# Side-chain swaps in a nanobody against a bacterial DUF86 protein

The target is a bacterial DUF86 domain-containing protein: MDQVILAEKLESLRRCVQRIEDKTPKDIGSLVRDIDLQDILVVNLTRAVQISIDIGSHIISSANQPMPQTMGDVFTKLQELGAISLDTSERLKKAVGFRNIAVHNYEVINWEIVYAICRNSLRDFRQFAQEICRYAVL

The starting nanobody, numbered sequentially along its chain: EVQLVESGGGLVQPGRSLTLSCAASGFGGDVRIMGWYRQAPGKQRELVAAITRSGIDYADSVKGRFTISRDNAKNSIYLQMNSLRPEDTALYYCAAFDNGIPDPNFYWGQGTQVTVSS

Backbone model:
Amino acid sequence: MDQVILAEKLESLRRCVQRIEDKTPKDIGSLVRDIDLQDILVVNLTRAVQISIDIGSHIISSANQPMPQTMGDVFTKLQELGAISLDTSERLKKAVGFRNIAVHNYEVINWEIVYAICRNSLRDFRQFAQEICRYAVL
Amino acid sequence: EVQLVESGGGLVQPGRSLTLSCAASGFGGDVRIMGWYRQAPGKQRELVAAITRSGIDYADSVKGRFTISRDNAKNSIYLQMNSLRPEDTALYYCAAFDNGIPDPNFYWGQGTQVTVSS
Repeated sequence: MDQVILAEKLESLRRCVQRIEDKTPKDIGSLVRDIDLQDILVVNLTRAVQISIDIGSHIISSANQPMPQTMGDVFTKLQELGAISLDTSERLKKAVGFRNIAVHNYEVINWEIVYAICRNSLRDFRQFAQEICRYAVL
Repeated sequence: EVQLVESGGGLVQPGRSLTLSCAASGFGGDVRIMGWYRQAPGKQRELVAAITRSGIDYADSVKGRFTISRDNAKNSIYLQMNSLRPEDTALYYCAAFDNGIPDPNFYWGQGTQVTVSS
């Protein structure tokens, strides 16, 4: 069951990341002018971060380790366990920062930053998924 | 190209049996997880049975009635469904988790319909 659970969460992450990639417009002006695109991208980015945290929490719990106090500390703990690289840990911690802004301060979201994440940083989630697969022998 | 081809679905009376088959091909990585999921109308897709490196998992609702098996030489899995009930009516999907590149991903067949009706 643990392997099926991880695989299901990885599939959910892949779908969120794919949705972002499919909906990211070719220019930032399109994003700024379209509230529906804004909502789609933010929801799926927030979900991608949350699913990554859920995957990490599952692994930490399965390793009988204390649960970290913050979302960012989940990635630090995964790196300490050898489940992900330092580089992957640092990149996903930055994604937690964005998710916290999106959840608590939606009105002040910087759409240039969102656009940059959608264009340039989706591979961080894909790298995370690959590293988890290797660690869990999926 | 990844392909999962299901067969064996149909309309059967309650209490009867069916065997589903799934032939898998075209995976880039290792396929350590294969299984069956089902989706009834208006419901979310749910796990029925899976074979993993650590063993076999069954949903509680099918334990003792369904048996999953795998033929590694043919890269195929089977689902023996005994004592079928109307609540087993669903579209049954073969699934395989490919740990390959570019992304680890579940692959799904098109599904085979099982209908259990008086």

All structures and changes in binding described here are computational predictions, not measurements.

## 1. Position 103

The design with tryptophan in place of Asp103, in the nanobody's CDR3, is predicted to bind better than the start. Aspartate lies against target Arg14 and forms a salt bridge with Arg126. Tryptophan gives up that bridge but still touches both arginines, and also reaches target Leu13, Val17, Phe125 and Ala129. Covering this largely nonpolar patch probably outweighs the lost charge pair. This design becomes the reference.

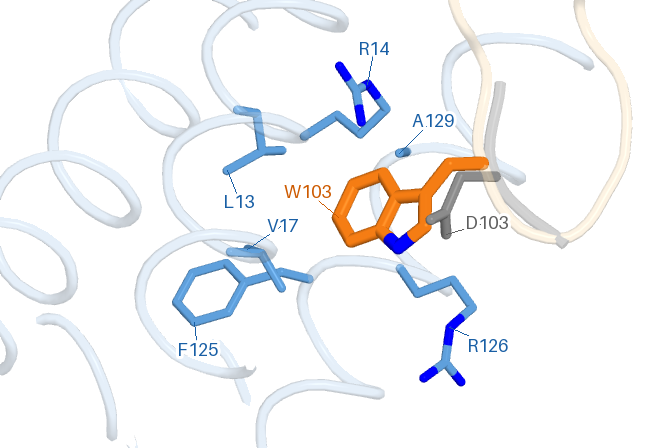
Tryptophan (orange) in place of Asp103 (gray), with target Leu13, Arg14, Val17, Phe125, Arg126 and Ala129 in blue. Dashes in these pictures mark polar contacts in a single prediction; some don't hold up in repeat predictions, and the text doesn't count them.

## 2. Position 102

For leucine in place of Pro102, in CDR3, the prediction is reduced binding. Both residues hydrogen-bond to target Gln130 through the backbone, so the contacts do not explain the loss. Proline's ring may help hold the loop in shape.

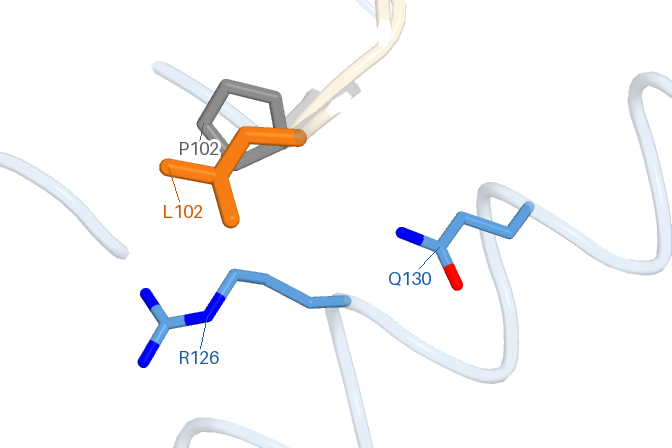
Leucine in place of Pro102, with target Arg126 and Gln130.

## 3. Positions 28 and 54

With serine in place of Gly28 (CDR1) and threonine in place of Ser54 (CDR2), predicted binding is stronger than for the reference. Before and after, position 28 has no lasting target contact and position 54 only grazes target Gln3. Nanobody Arg53, however, gains contact with Gln3 and hydrogen bonds to the target backbone at Ala136 and Val137. The benefit may be indirect, and neither swap can be credited alone. Both join Trp103 in the new reference.

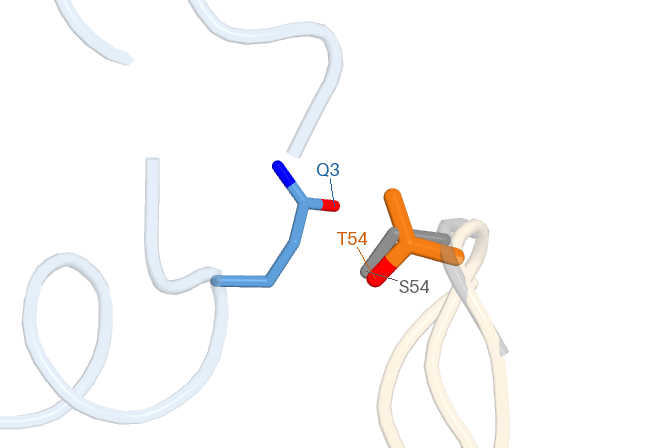
Threonine in place of Ser54, with target Gln3.

## 4. Position 102

Lysine in place of Pro102 is expected to give far looser binding than the reference. The backbone bond to target Gln130 survives, but nanobody Arg53 loses target Gln3 and Ala136, and framework Trp108 loses its hydrogen bond to target Glu11. A more flexible CDR3 may shift how the whole nanobody sits.

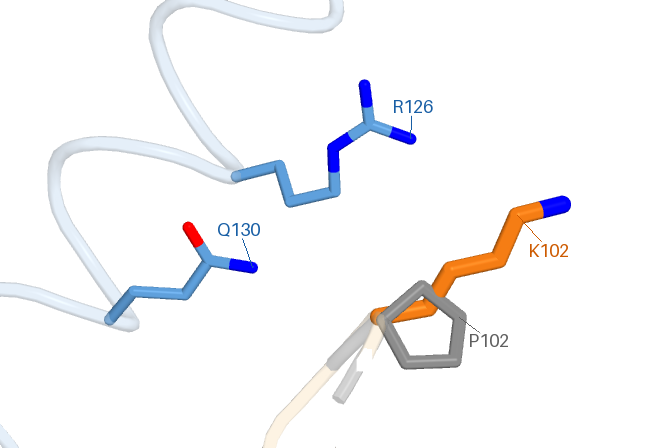
Lysine in place of Pro102, with target Arg126 and Gln130.

## 5. Positions 52 and 53

The CDR2 design with aspartate in place of Thr52 and serine in place of Arg53 is predicted to bind worse. Aspartate keeps threonine's contact with target Gln3, and serine hydrogen-bonds to the same residue. Arginine's bonds to the target backbone at Ala136 and Val137 disappear, a plausible cost, although the two swaps are not separated.

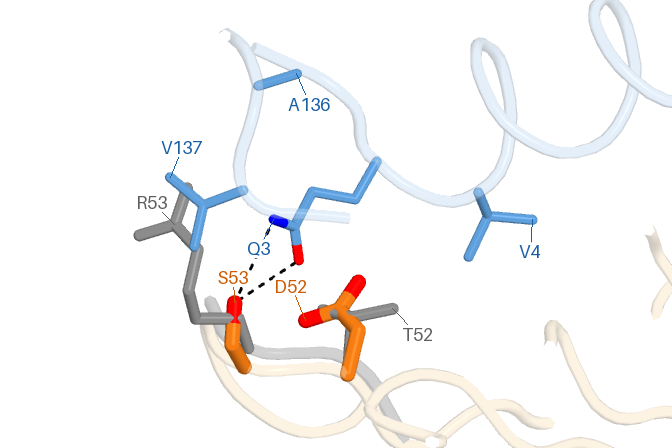
Aspartate in place of Thr52 and serine in place of Arg53, with target Gln3, Val4, Ala136 and Val137.

## 6. Positions 99 and 104

For leucine in place of Asn99 and tyrosine in place of Pro104, both in CDR3, the prediction is sharply reduced binding. Leucine keeps target Cys133 but loses Leu138. Proline rests on target Ala129, Gln130 and Cys133; tyrosine retains only Ala129 of these and extends to Leu10 and Arg14. Nanobody Phe97 loses target Leu10, suggesting that the pair disturbs neighboring packing.

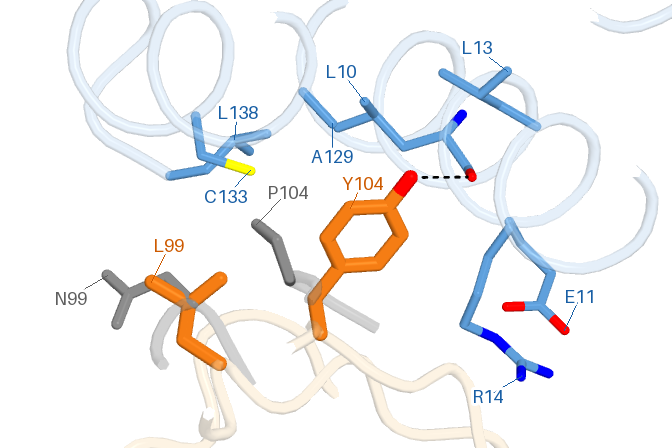
Leucine in place of Asn99 and tyrosine in place of Pro104, with target Leu10, Arg14, Ala129, Cys133 and Leu138.

## 7. Positions 32 and 53

With serine in place of both Arg32 (CDR1) and Arg53 (CDR2), computed binding is far weaker than for the reference. Ser32 keeps target Leu138 but loses Val137. Ser53 hydrogen-bonds to target Gln3 and the Val137 backbone, yet no longer lies against Val137 or bonds to Ala136. Short side chains seem unable to cover the target's C-terminal tail as the arginines do.

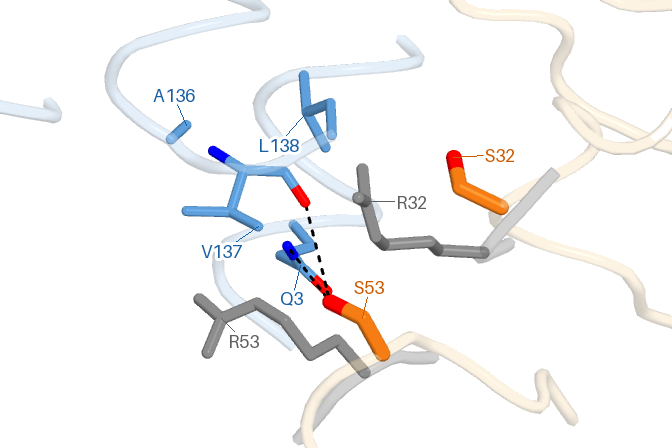
Serine in place of Arg32 and Arg53, with target Gln3, Ala136, Val137 and Leu138.

## 8. Position 32

Lysine in place of Arg32 is expected to loosen binding greatly. Arginine lies along target Val137 and Leu138, whereas lysine only brushes them, and nanobody Arg53 loses target Gln3 and Ala136. Since the charge is unchanged, arginine's reach and flat guanidinium group probably matter more.

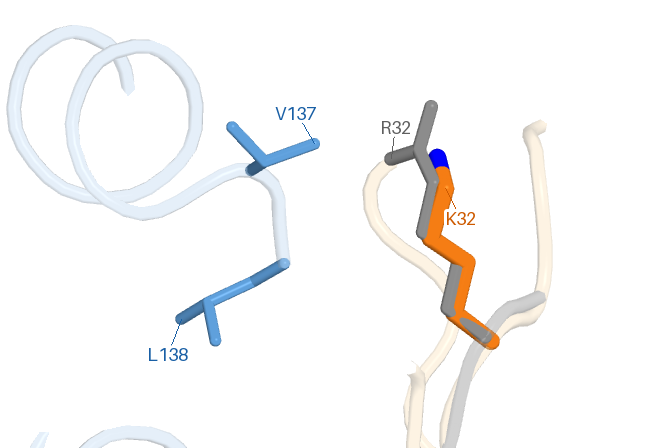
Lysine in place of Arg32, with target Val137 and Leu138.

## 9. Positions 101 and 106

The CDR3 design with serine in place of Ile101 and arginine in place of Phe106 is predicted to bind far worse. Position 101 loses a marginal contact with target Gln130. Phenylalanine covers target Ala7, Glu8 and Glu11; arginine forms salt bridges with the glutamates but leaves Ala7 and approaches the like-charged target Arg15. The new charge pairs apparently cannot offset what the two swaps cost together.

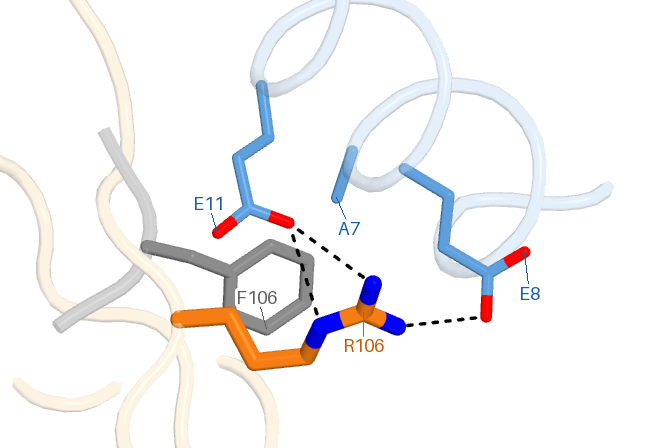
Arginine in place of Phe106, with target Ala7, Glu8 and Glu11.

## 10. Position 33

For histidine in place of Ile33, in CDR1, the prediction is a large loss of binding. Isoleucine touches target Gln3, while histidine meets Val4 instead. Nanobody Arg32 loses target Leu138, and nanobody Arg53 loses target Gln3 and Ala136. The polar ring may fit poorly enough to displace both arginines.

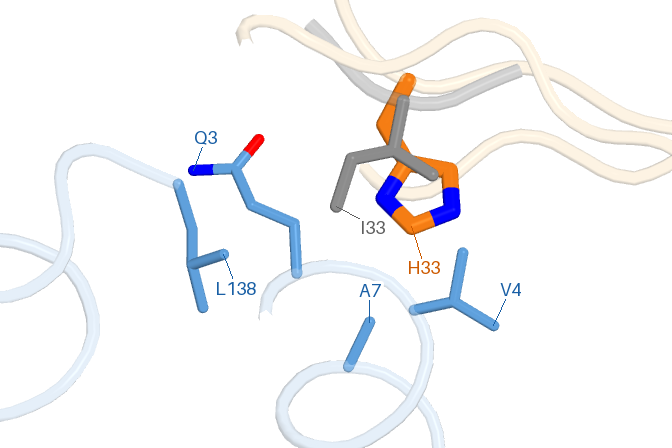
Histidine in place of Ile33, with target Gln3, Val4, Ala7 and Leu138.

## 11. Positions 50 and 102

With glycine in place of Ala50 (CDR2) and asparagine in place of Pro102, modelled binding is much weaker than for the reference. Glycine loses a faint contact with target Val4, while asparagine keeps the backbone bond to target Gln130. Nanobody Arg32 and Arg53 both lose contacts with the tail. Either swap could add unfavorable backbone flexibility.

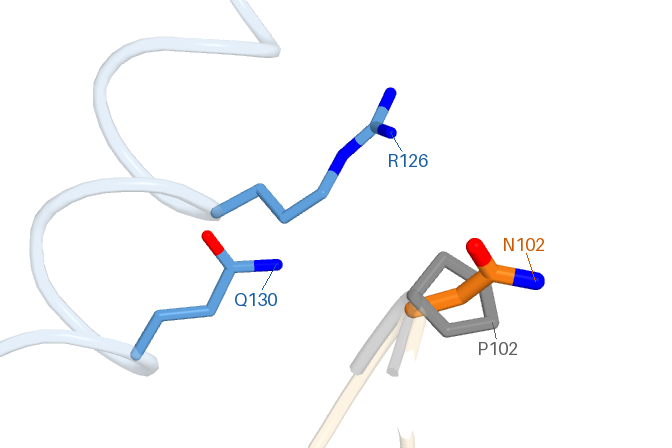
Asparagine in place of Pro102, with target Arg126 and Gln130.

## 12. Positions 102 and 105

Glutamate in place of Pro102, together with leucine in place of Asn105, is expected to give looser binding than the reference. The backbone bond to target Gln130 again persists. Asparagine hydrogen-bonds to target Arg14, which leucine's side chain cannot do; it merely skims Arg14 and Glu11. The lost bond and the lost proline may both contribute.

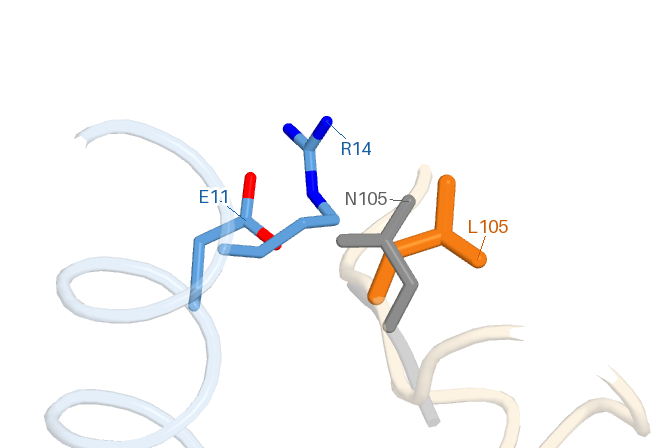
Leucine in place of Asn105, with target Glu11 and Arg14.

## 13. Position 32

The design with only serine in place of Arg32 is predicted to bind worse. Serine keeps target Leu138 but loses Val137. The penalty is smaller than in design 7, suggesting that removing Arg53 adds its own cost there. It is also smaller than with lysine, further evidence that positive charge alone does not satisfy position 32.

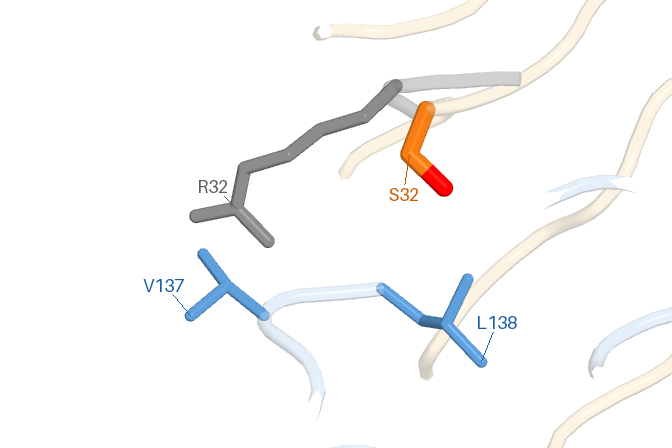
Serine in place of Arg32, with target Val137 and Leu138.

## 14. Position 97

For valine in place of Phe97, in CDR3, the prediction is reduced binding. The phenyl ring spans target Ala7 and Leu10 on one helix, Cys133 on another and Leu138 in the tail. Valine scarcely reaches Ala7. Although hydrophobic, it appears too small to fill this space.

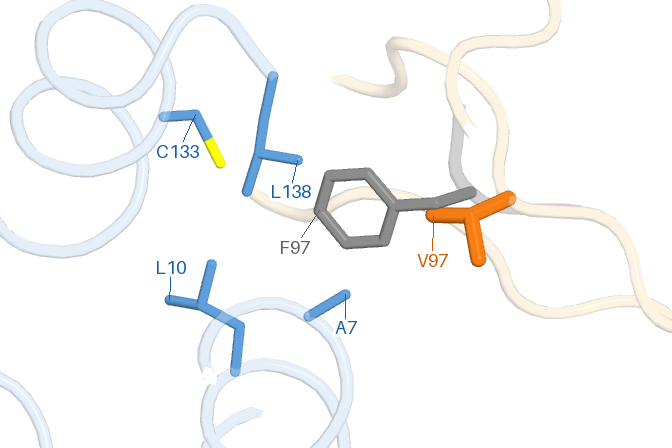
Valine in place of Phe97, with target Ala7, Leu10, Cys133 and Leu138.

## 15. Position 104

With tyrosine alone in place of Pro104, predicted binding is far weaker than for the reference. The complex cannot be modelled reliably, so what replaces proline's contacts with target Ala129, Gln130 and Cys133 is unknown. The large loss does not require the Asn99 swap of design 6, and may reflect excess bulk or lost rigidity.

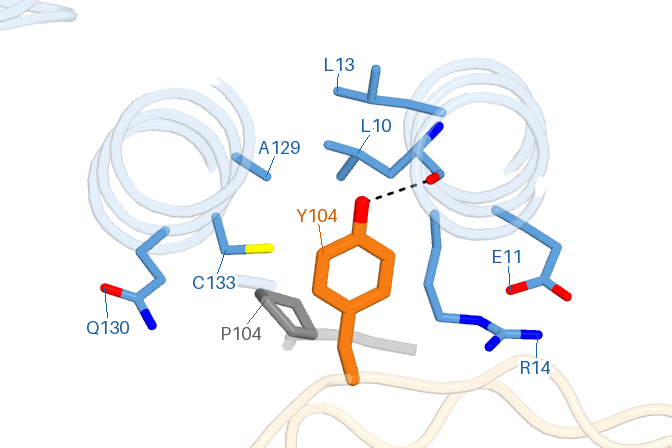
Tyrosine in place of Pro104, with target Leu10, Arg14, Ala129, Gln130 and Cys133.

## 16. Position 103

Glutamine in place of Trp103 is expected to loosen binding. It touches target Arg14 and Arg126 and hydrogen-bonds to the latter, but loses Leu13, Val17, Phe125 and Ala129. As with the original aspartate, a polar link to Arg126 seems worth less than broad nonpolar contact.

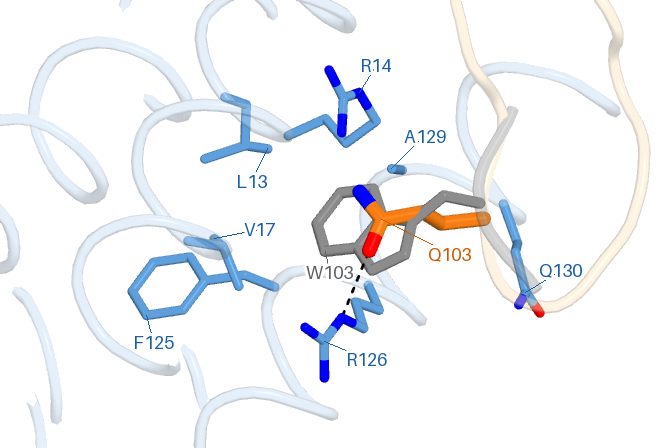
Glutamine in place of Trp103, with target Leu13, Arg14, Val17, Phe125, Arg126 and Ala129.

## 17. Positions 104 and 106

The design with glutamine in place of Pro104 and asparagine in place of Phe106 is predicted to bind far worse. Its placement on the target is too uncertain to assign contacts. Both swaps exchange a nonpolar ring lying on a target helix for a polar amide, so either could be responsible.

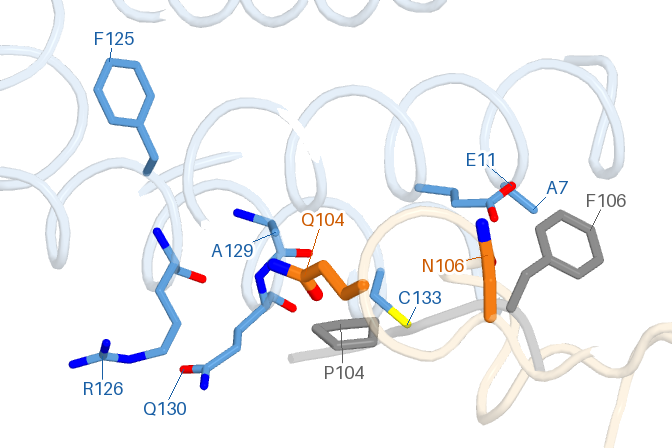
Glutamine in place of Pro104 and asparagine in place of Phe106, laid onto the reference pose, with target Ala7, Glu11, Ala129, Gln130 and Cys133.

## 18. Positions 102 and 103

For threonine in place of Pro102 and tyrosine in place of Trp103, the prediction is greatly reduced binding. No dependable arrangement emerges, so contacts offer no explanation. Because other swaps at Pro102 are unfavorable on their own, this design does not show whether tyrosine alone could cover tryptophan's patch.

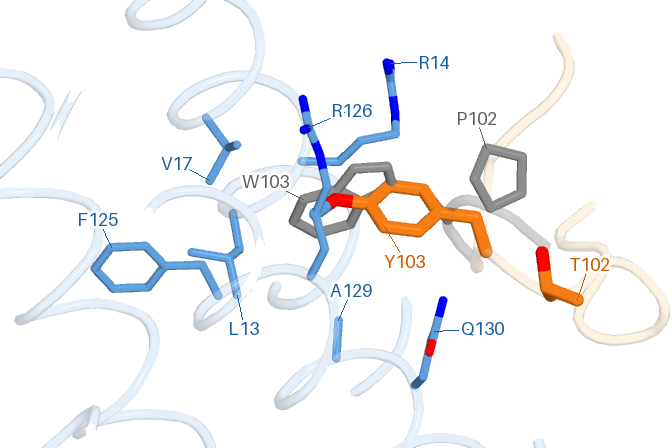
Threonine in place of Pro102 and tyrosine in place of Trp103, with target Leu13, Val17, Phe125, Arg126 and Gln130.

## What the predictions favor

The best overall is design 3, with serine in place of Gly28, threonine in place of Ser54 and tryptophan in place of Asp103. It is predicted to bind far better than the start, and its interface is modelled with moderate confidence.

Its sequence: EVQLVESGGGLVQPGRSLTLSCAASGFSGDVRIMGWYRQAPGKQRELVAAITRTGIDYADSVKGRFTISRDNAKNSIYLQMNSLRPEDTALYYCAAFDNGIPWPNFYWGQGTQVTVSS

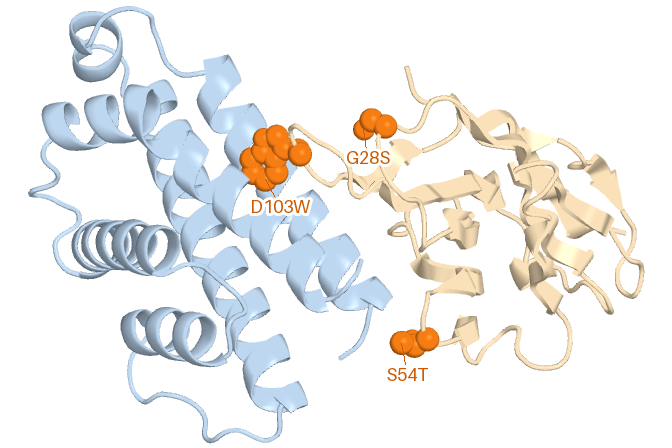
The final complex, with the target pale blue, the nanobody pale orange and side chains that differ from the start as orange spheres.

The predictions favor a CDR3 that lays large nonpolar rings across the target's helices: Trp103 on the patch around target Leu13, Val17 and Phe125, and Phe97 between target Leu10 and Cys133. Proline is preferred at 102 and 104, probably for loop shape and, at 104, compact fit. Phe106 beside target Ala7 and a hydrogen-bonding Asn105 beside target Arg14 also appear useful, although that evidence comes only from paired swaps.

At the target's tail and Gln3, the favored nanobody residues are long arginines at 32 and 53 and an aliphatic isoleucine at 33, with Ser28 and Thr54 helping as a pair. The predictions argue against removing either proline, shrinking the aromatic side chains, treating lysine as equivalent to Arg32, or giving up broad nonpolar contact for a salt bridge or hydrogen bond.